# Side-chain replacements in a minibinder against the exodeoxyribonuclease 7 small subunit

The target is the exodeoxyribonuclease 7 small subunit from Cyanobacteriota.

Target sequence: MPRGKSNPSKDWSYEEKVGEIEKIISRIETGELDLQQVFTEFATAVDFLHECEQFLLQKQQQVDLLIEKLEDD

Starting minibinder: MSEEEEERRLKSIIVRLIRRLLRIVLRALSSGEDNAEEEVQDVVKDLKSRDGVDDEEAQEAFDFIAKPVLKVLRRRRKKKKR

This is the structural model for those sequences.
């Protein structure tokens, strides 16, 4: 069951989310969005940043557990 | 004197602020560095010195734009270990 959770066609990717944020920045930079649209894109970018942070935090916790096992001795 | 001109000025300031802040936070997430808060504060100070933004405009930009971005980083402050 845990191995079946990772759906290859729908896997979350840090690099893809960074790319999504960069696309938002590019759209905002073109100057074609009005202020309301700029804030909407910004809110989406913040959500993606939060997802990236959660991923990195989860990986840090995995590393911390490995270090704790090594230090128990 | 039109509302269109004032909206364009405000949009230009907001766009520049958002772009710089998002890139600062993306870099901080990737590197694990915790100096992003200082860089964000420097960006906001730059608005006042370079763009003629007054204290109230700078505070609003900080509250609506910089704070949400900084909240992403606040949960990582404890990760630094020796």

All structures and effects described here come from computation rather than experiment.

## Binder helices 1 and 3

The first variant changes valine 69 to serine, arginine 75 to glutamate and lysine 79 to arginine, and predicted binding is reduced. Arg79 gains contact with target Leu57, but Ser69 only grazes target Phe42, and Glu75 loses arginine's hydrogen bond to target His50. Either loss could be responsible. The starting design remains the template, the best design so far, against which each variant is compared.

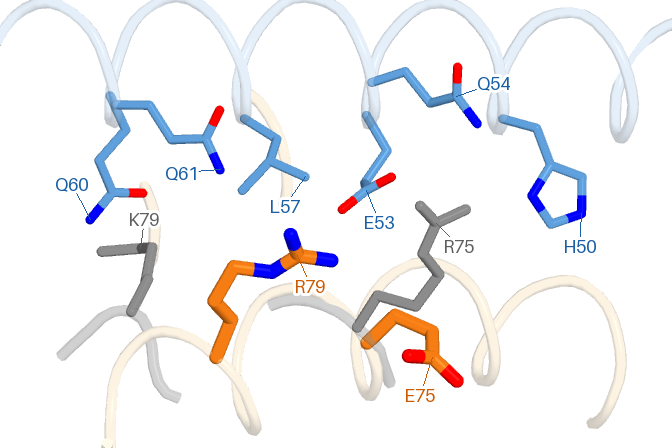
Arginine 75 to glutamate and lysine 79 to arginine near target His50, Glu53 and Leu57, with old side chains gray, new ones orange and target residues blue. These views use one predicted model apiece and draw its polar contacts as dashes; the text counts only contacts that most of the models share.

Changing valine 25 to threonine strengthens the modelled interaction. These similarly shaped side chains both rest against target Leu49, and binder Pro68 gains contact with target Val46. The contacts reveal no role for the added hydroxyl. Thr25 enters the template.

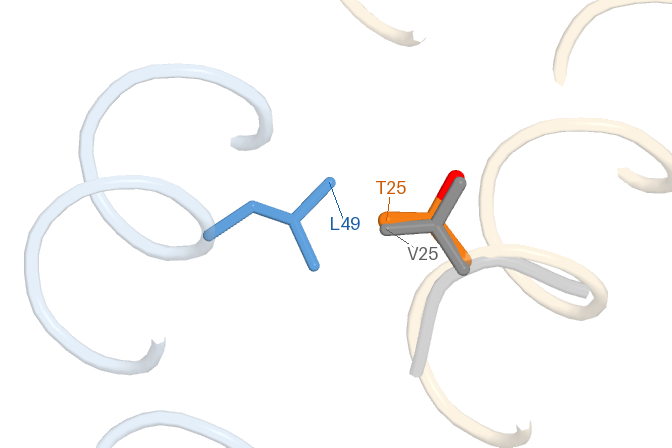
Valine 25 to threonine beside target Leu49.

## Around target Phe42 and Leu49

The replacement of isoleucine 18 to valine is predicted to be harmless. Although a carbon shorter, valine still meets target Phe42, which probably preserves the hydrophobic packing. With no clear gain, the template keeps Ile18.

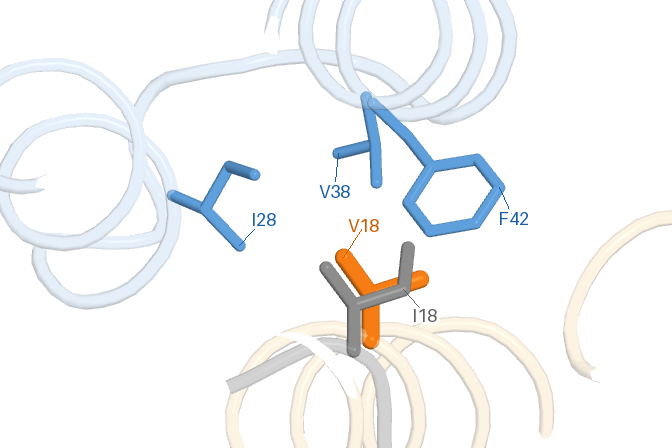
Isoleucine 18 to valine among target Ile28, Val38 and Phe42.

Changing isoleucine 18 to tyrosine greatly reduces predicted binding. No reliable bound arrangement emerges, so the new contacts are unknown. A bulky ring with a polar tip may not fit where isoleucine meets target Phe42.

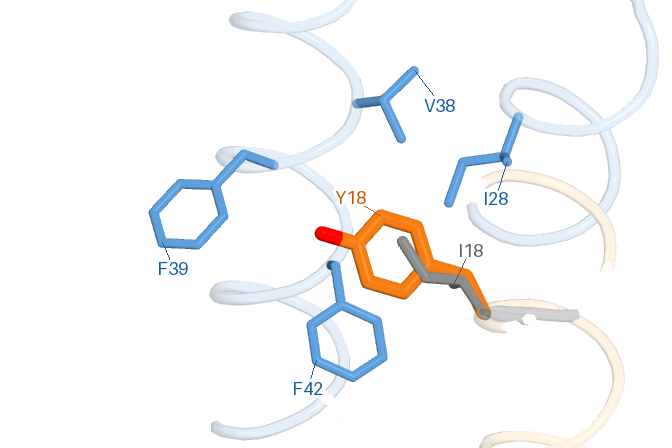
Isoleucine 18 to tyrosine near target Ile28, Phe39 and Phe42.

With isoleucine 65 to alanine, in helix 3, the modelled interaction gets weaker. Isoleucine spans target Phe39 and Phe42, whereas alanine reaches only Phe42. Binder Phe64 picks up contact with target Phe39, apparently without making up for the lost hydrophobic surface.

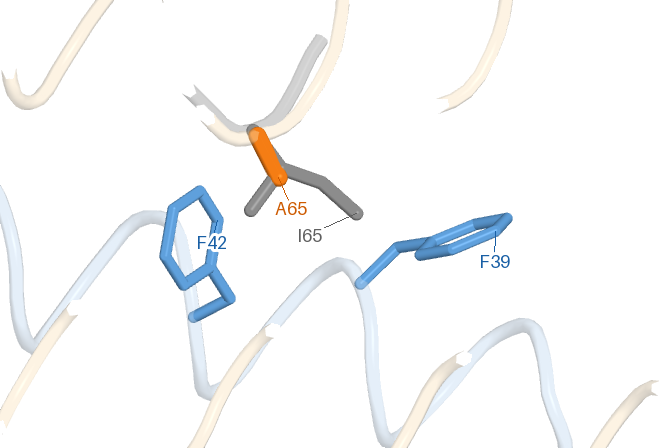
Isoleucine 65 to alanine beside target Phe39 and Phe42.

Further along that helix, valine 72 to alanine is predicted to be very harmful. Alanine still touches target Leu49 and His50 but not Glu53, while binder Leu26 and Pro68 lose target Leu49 and Val46, respectively. Valine's bulk may therefore support the packing of both helices.

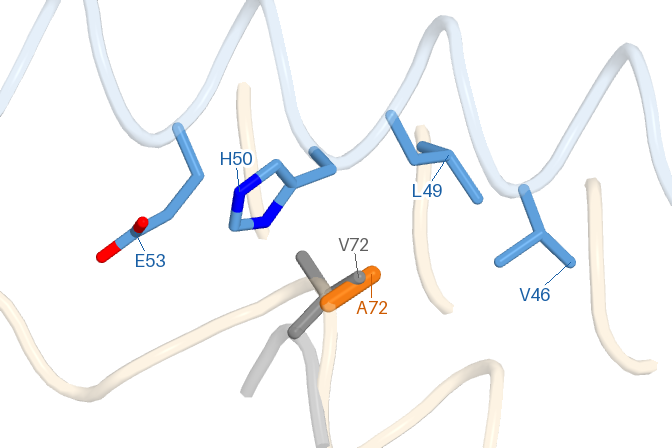
Valine 72 to alanine among target Val46, Leu49, His50 and Glu53.

Changing isoleucine 18 to proline makes the modelled interaction much weaker. Whereas isoleucine lies against target Phe42, this variant cannot be placed with confidence. Proline lacks the backbone amide hydrogen used in helical bonding and probably distorts helix 1.

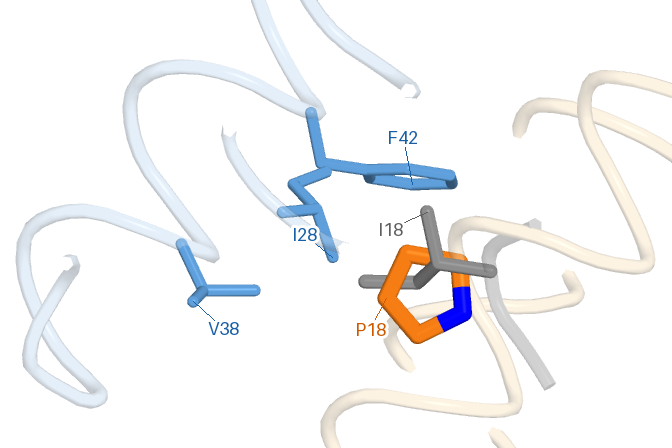
Isoleucine 18 to proline near target Ile28, Val38 and Phe42.

## Target Glu53 and its surroundings

The next variant combines proline 68 to glutamate, lysine 79 to arginine and lysine 80 to leucine, and predicted binding is improved. Glu68 touches target Phe42 as well as Val46, and removing proline may regularize helix 3. Arg79 keeps lysine's contact with target Leu57, reaches Leu56 and forms a salt bridge with Glu53. Position 80 has no persistent target contact before or after. The contributions cannot be separated, and all three replacements enter the template.

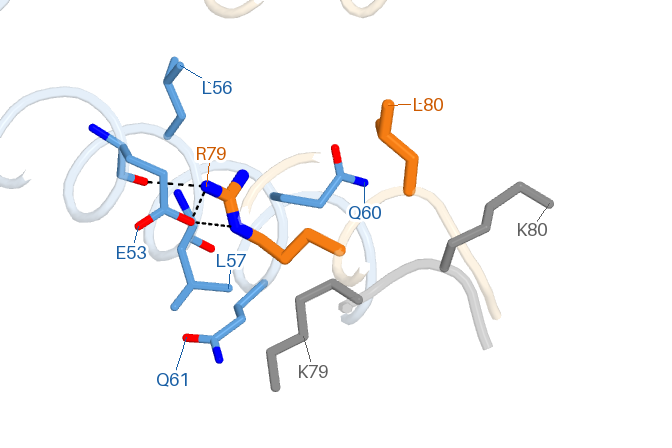
Lysine 79 to arginine and lysine 80 to leucine near target Glu53, Leu56 and Leu57.

Changing threonine 25 to phenylalanine is predicted to be very harmful. The ring keeps the contact with target Leu49, but binder Glu68 loses target Val46, and binder Val72 and Arg75 lose target Glu53, which binder Arg76 now meets. Since valine and threonine both fit here, the larger ring plausibly displaces helix 3.

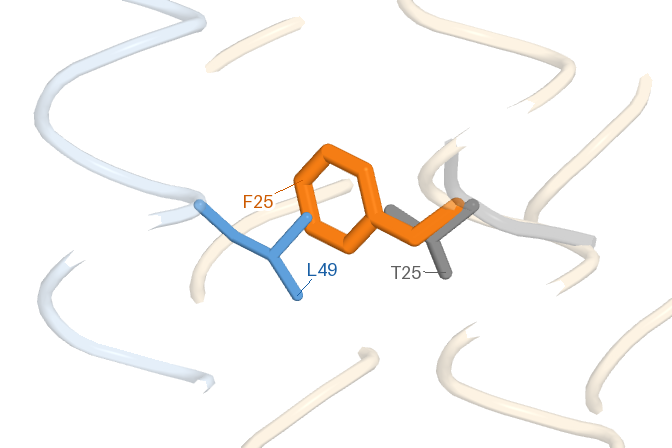
Threonine 25 to phenylalanine beside target Leu49.

Together, arginine 19 to tyrosine, leucine 29 to glutamate and serine 30 to glutamate weaken the modelled interaction. Tyr19 retains packing against target Ile25 and Glu29 but forfeits the salt bridge to the latter. The binder's new Glu29 gains a backbone hydrogen bond to target Tyr14, yet loses target Leu56 and lies close to target Glu53, while binder Glu30 approaches target Glu22. Lost attraction and added repulsion are both plausible causes.

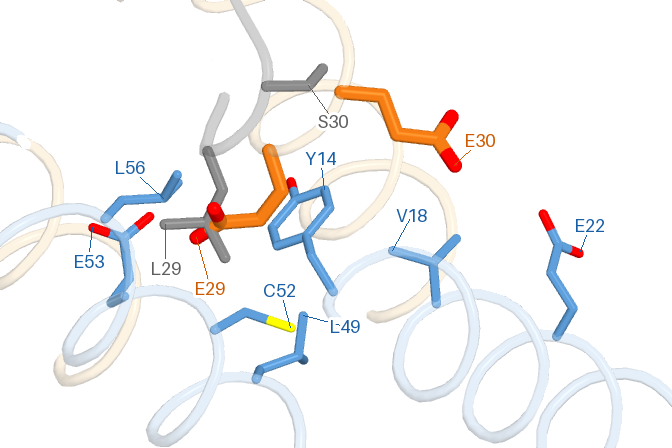
Leucine 29 to glutamate and serine 30 to glutamate near target Tyr14, Glu22 and Glu53.

With arginine 76 to valine, the modelled interaction gets stronger. Arginine only brushes target Glu53 and Leu56, whereas valine settles against Glu53. Binder Arg75 gains a hydrogen bond to target His50, and binder Arg79 a backbone hydrogen bond to target Gln60, suggesting that the compact side chain lets helix 3 seat better. Val76 joins the template.

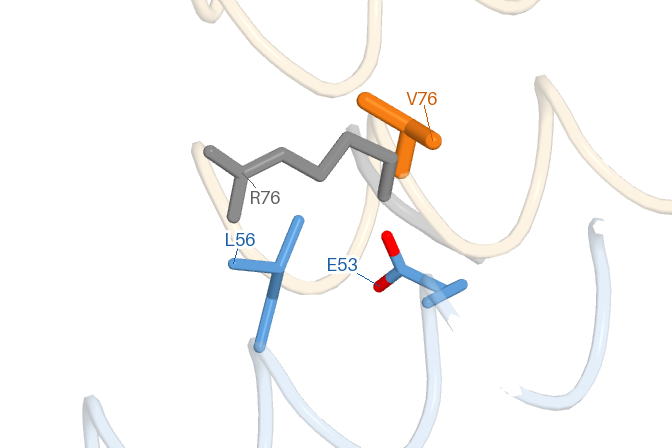
Arginine 76 to valine beside target Glu53 and Leu56.

## Helix 1 and the adjoining loop

Changing glutamate 33 to isoleucine sharply reduces predicted binding. Neither side chain at this loop position steadily touches the target, yet binder Arg79 loses its salt bridge to target Glu53, and binder Val72 loses target His50. An altered loop might shift the helices, but the contacts do not establish how.

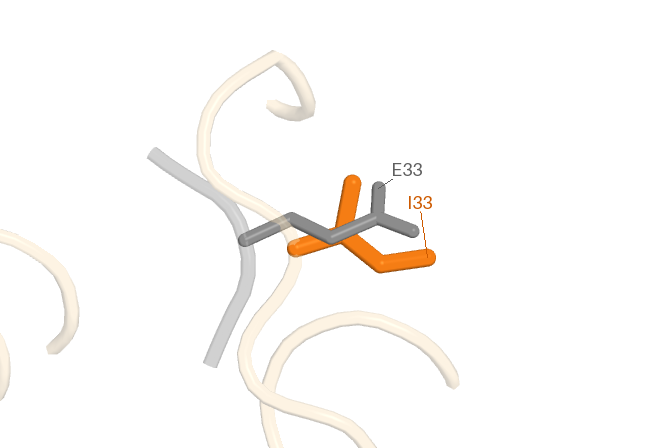
Glutamate 33 to isoleucine, with no target residue close enough to draw.

The replacement of leucine 26 to tyrosine is predicted to be harmful. Tyrosine keeps target Val18 and Ile21, and adds a hydrogen bond to target Glu22 and another, through the backbone, to target Tyr14. However, it gives up target Leu49, and binder Leu29, Glu68 and Val72 also lose contacts. The new polar bonds seem not to repay the disturbed packing.

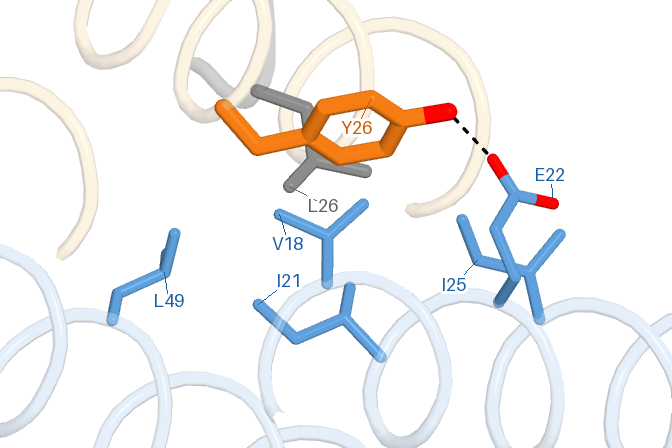
Leucine 26 to tyrosine among target Val18, Ile21, Glu22 and Leu49.

Shortening isoleucine 18 to alanine reduces predicted binding. The remaining methyl group hardly reaches target Phe42. Taken with valine, tyrosine and proline, this suggests that the site needs a medium-sized aliphatic residue compatible with a helix.

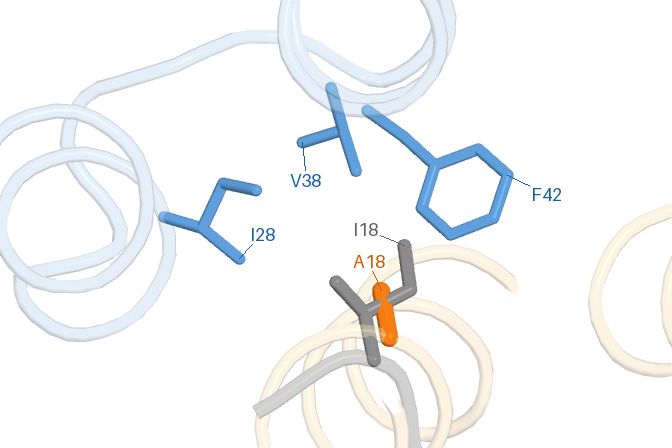
Isoleucine 18 to alanine near target Ile28, Val38 and Phe42.

Changing leucine 29 to isoleucine leaves predicted binding essentially unchanged. The isomer preserves contact with target Leu49 and Glu53 and adds Cys52, while binder Arg75 loses its hydrogen bond to target His50. Gains and losses may balance, and the template keeps Leu29.

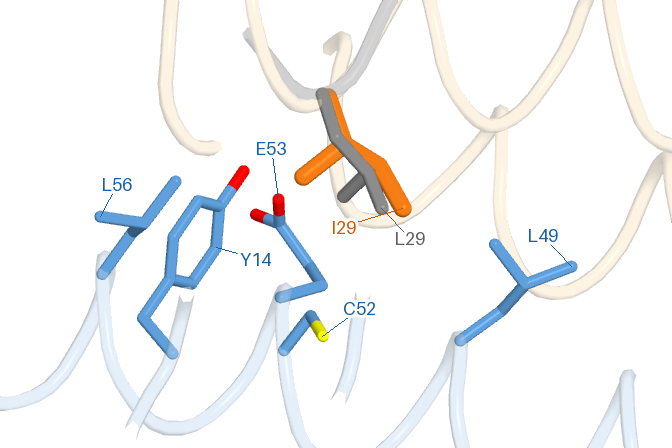
Leucine 29 to isoleucine beside target Leu49, Cys52 and Glu53.

## Helices 2 and 3

In helix 2, alanine 36 to glycine is predicted to be harmless. Neither residue has a lasting target contact. Salt bridges appear from binder Arg23 to target Glu29 and from binder Arg82 to target Asp64, while binder Val76 loses target Glu53. The replacement is not carried forward.

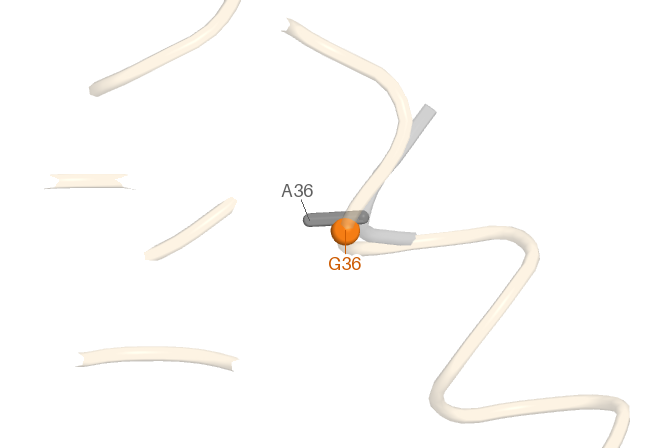
Alanine 36 to glycine, with no target residue near enough to show.

With phenylalanine 64 to histidine, the modelled interaction stays about the same. Phenylalanine lies against target Phe39 and Phe42, whereas histidine makes no steady contact, so this aromatic packing appears dispensable. The template retains Phe64.

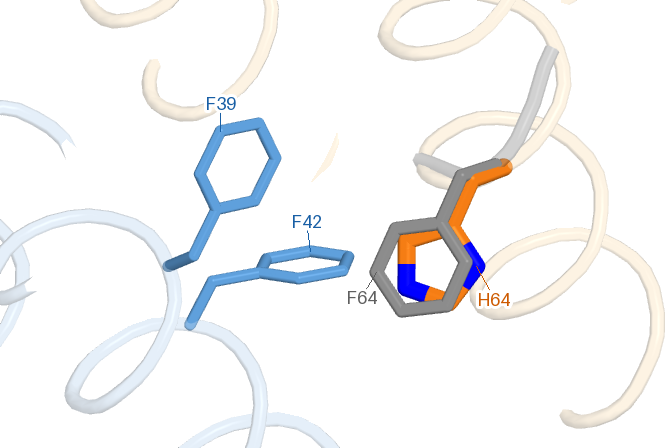
Phenylalanine 64 to histidine near target Phe39 and Phe42.

## The interface as a whole

The best design carries Thr25, Glu68, Val76, Arg79 and Leu80. Its interface is modelled with confidence, and its predicted binding is greatly improved over the start.

Final sequence: MSEEEEERRLKSIIVRLIRRLLRITLRALSSGEDNAEEEVQDVVKDLKSRDGVDDEEAQEAFDFIAKEVLKVLRRVRKRLKR

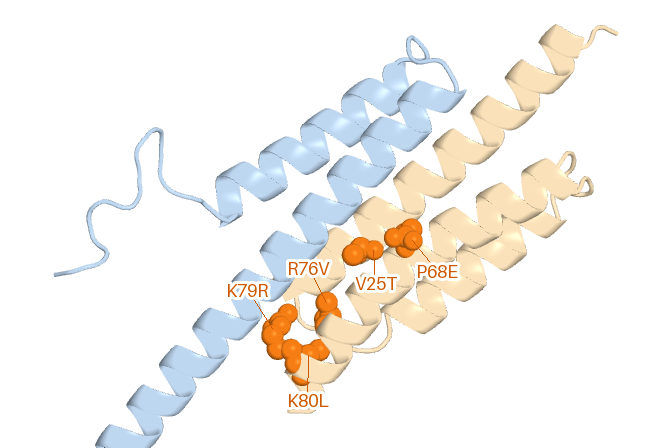
The final complex, with the target pale blue, the binder pale orange and side chains that differ from the start as orange spheres.

The predictions favor a binder whose paired helices cover the target's hydrophobic surface at Leu35, Phe39, Phe42 and Leu49. Size matters within this core: binder position 18 suits isoleucine or valine, 25 a compact threonine, 26 leucine, 29 leucine or isoleucine, 65 isoleucine and 72 valine. Binder Leu10, Ile14, Val15 and Leu22 add packing, and Lys11 hydrogen-bonds to the target backbone, although no variant tests them.

Around the core, the models favor valine at binder position 76. They also place binder Arg19 and Arg79 opposite target Glu29 and Glu53, binder Arg75 beside target His50, and glutamate instead of proline at binder position 68, though these preferences rest on combined replacements. The predictions argue against alanine at binder positions 18, 65 and 72, aromatic rings at 18, 25 and 26, proline at 18, isoleucine at loop position 33 and, less certainly, acidic side chains at 29 and 30 facing the target's glutamates.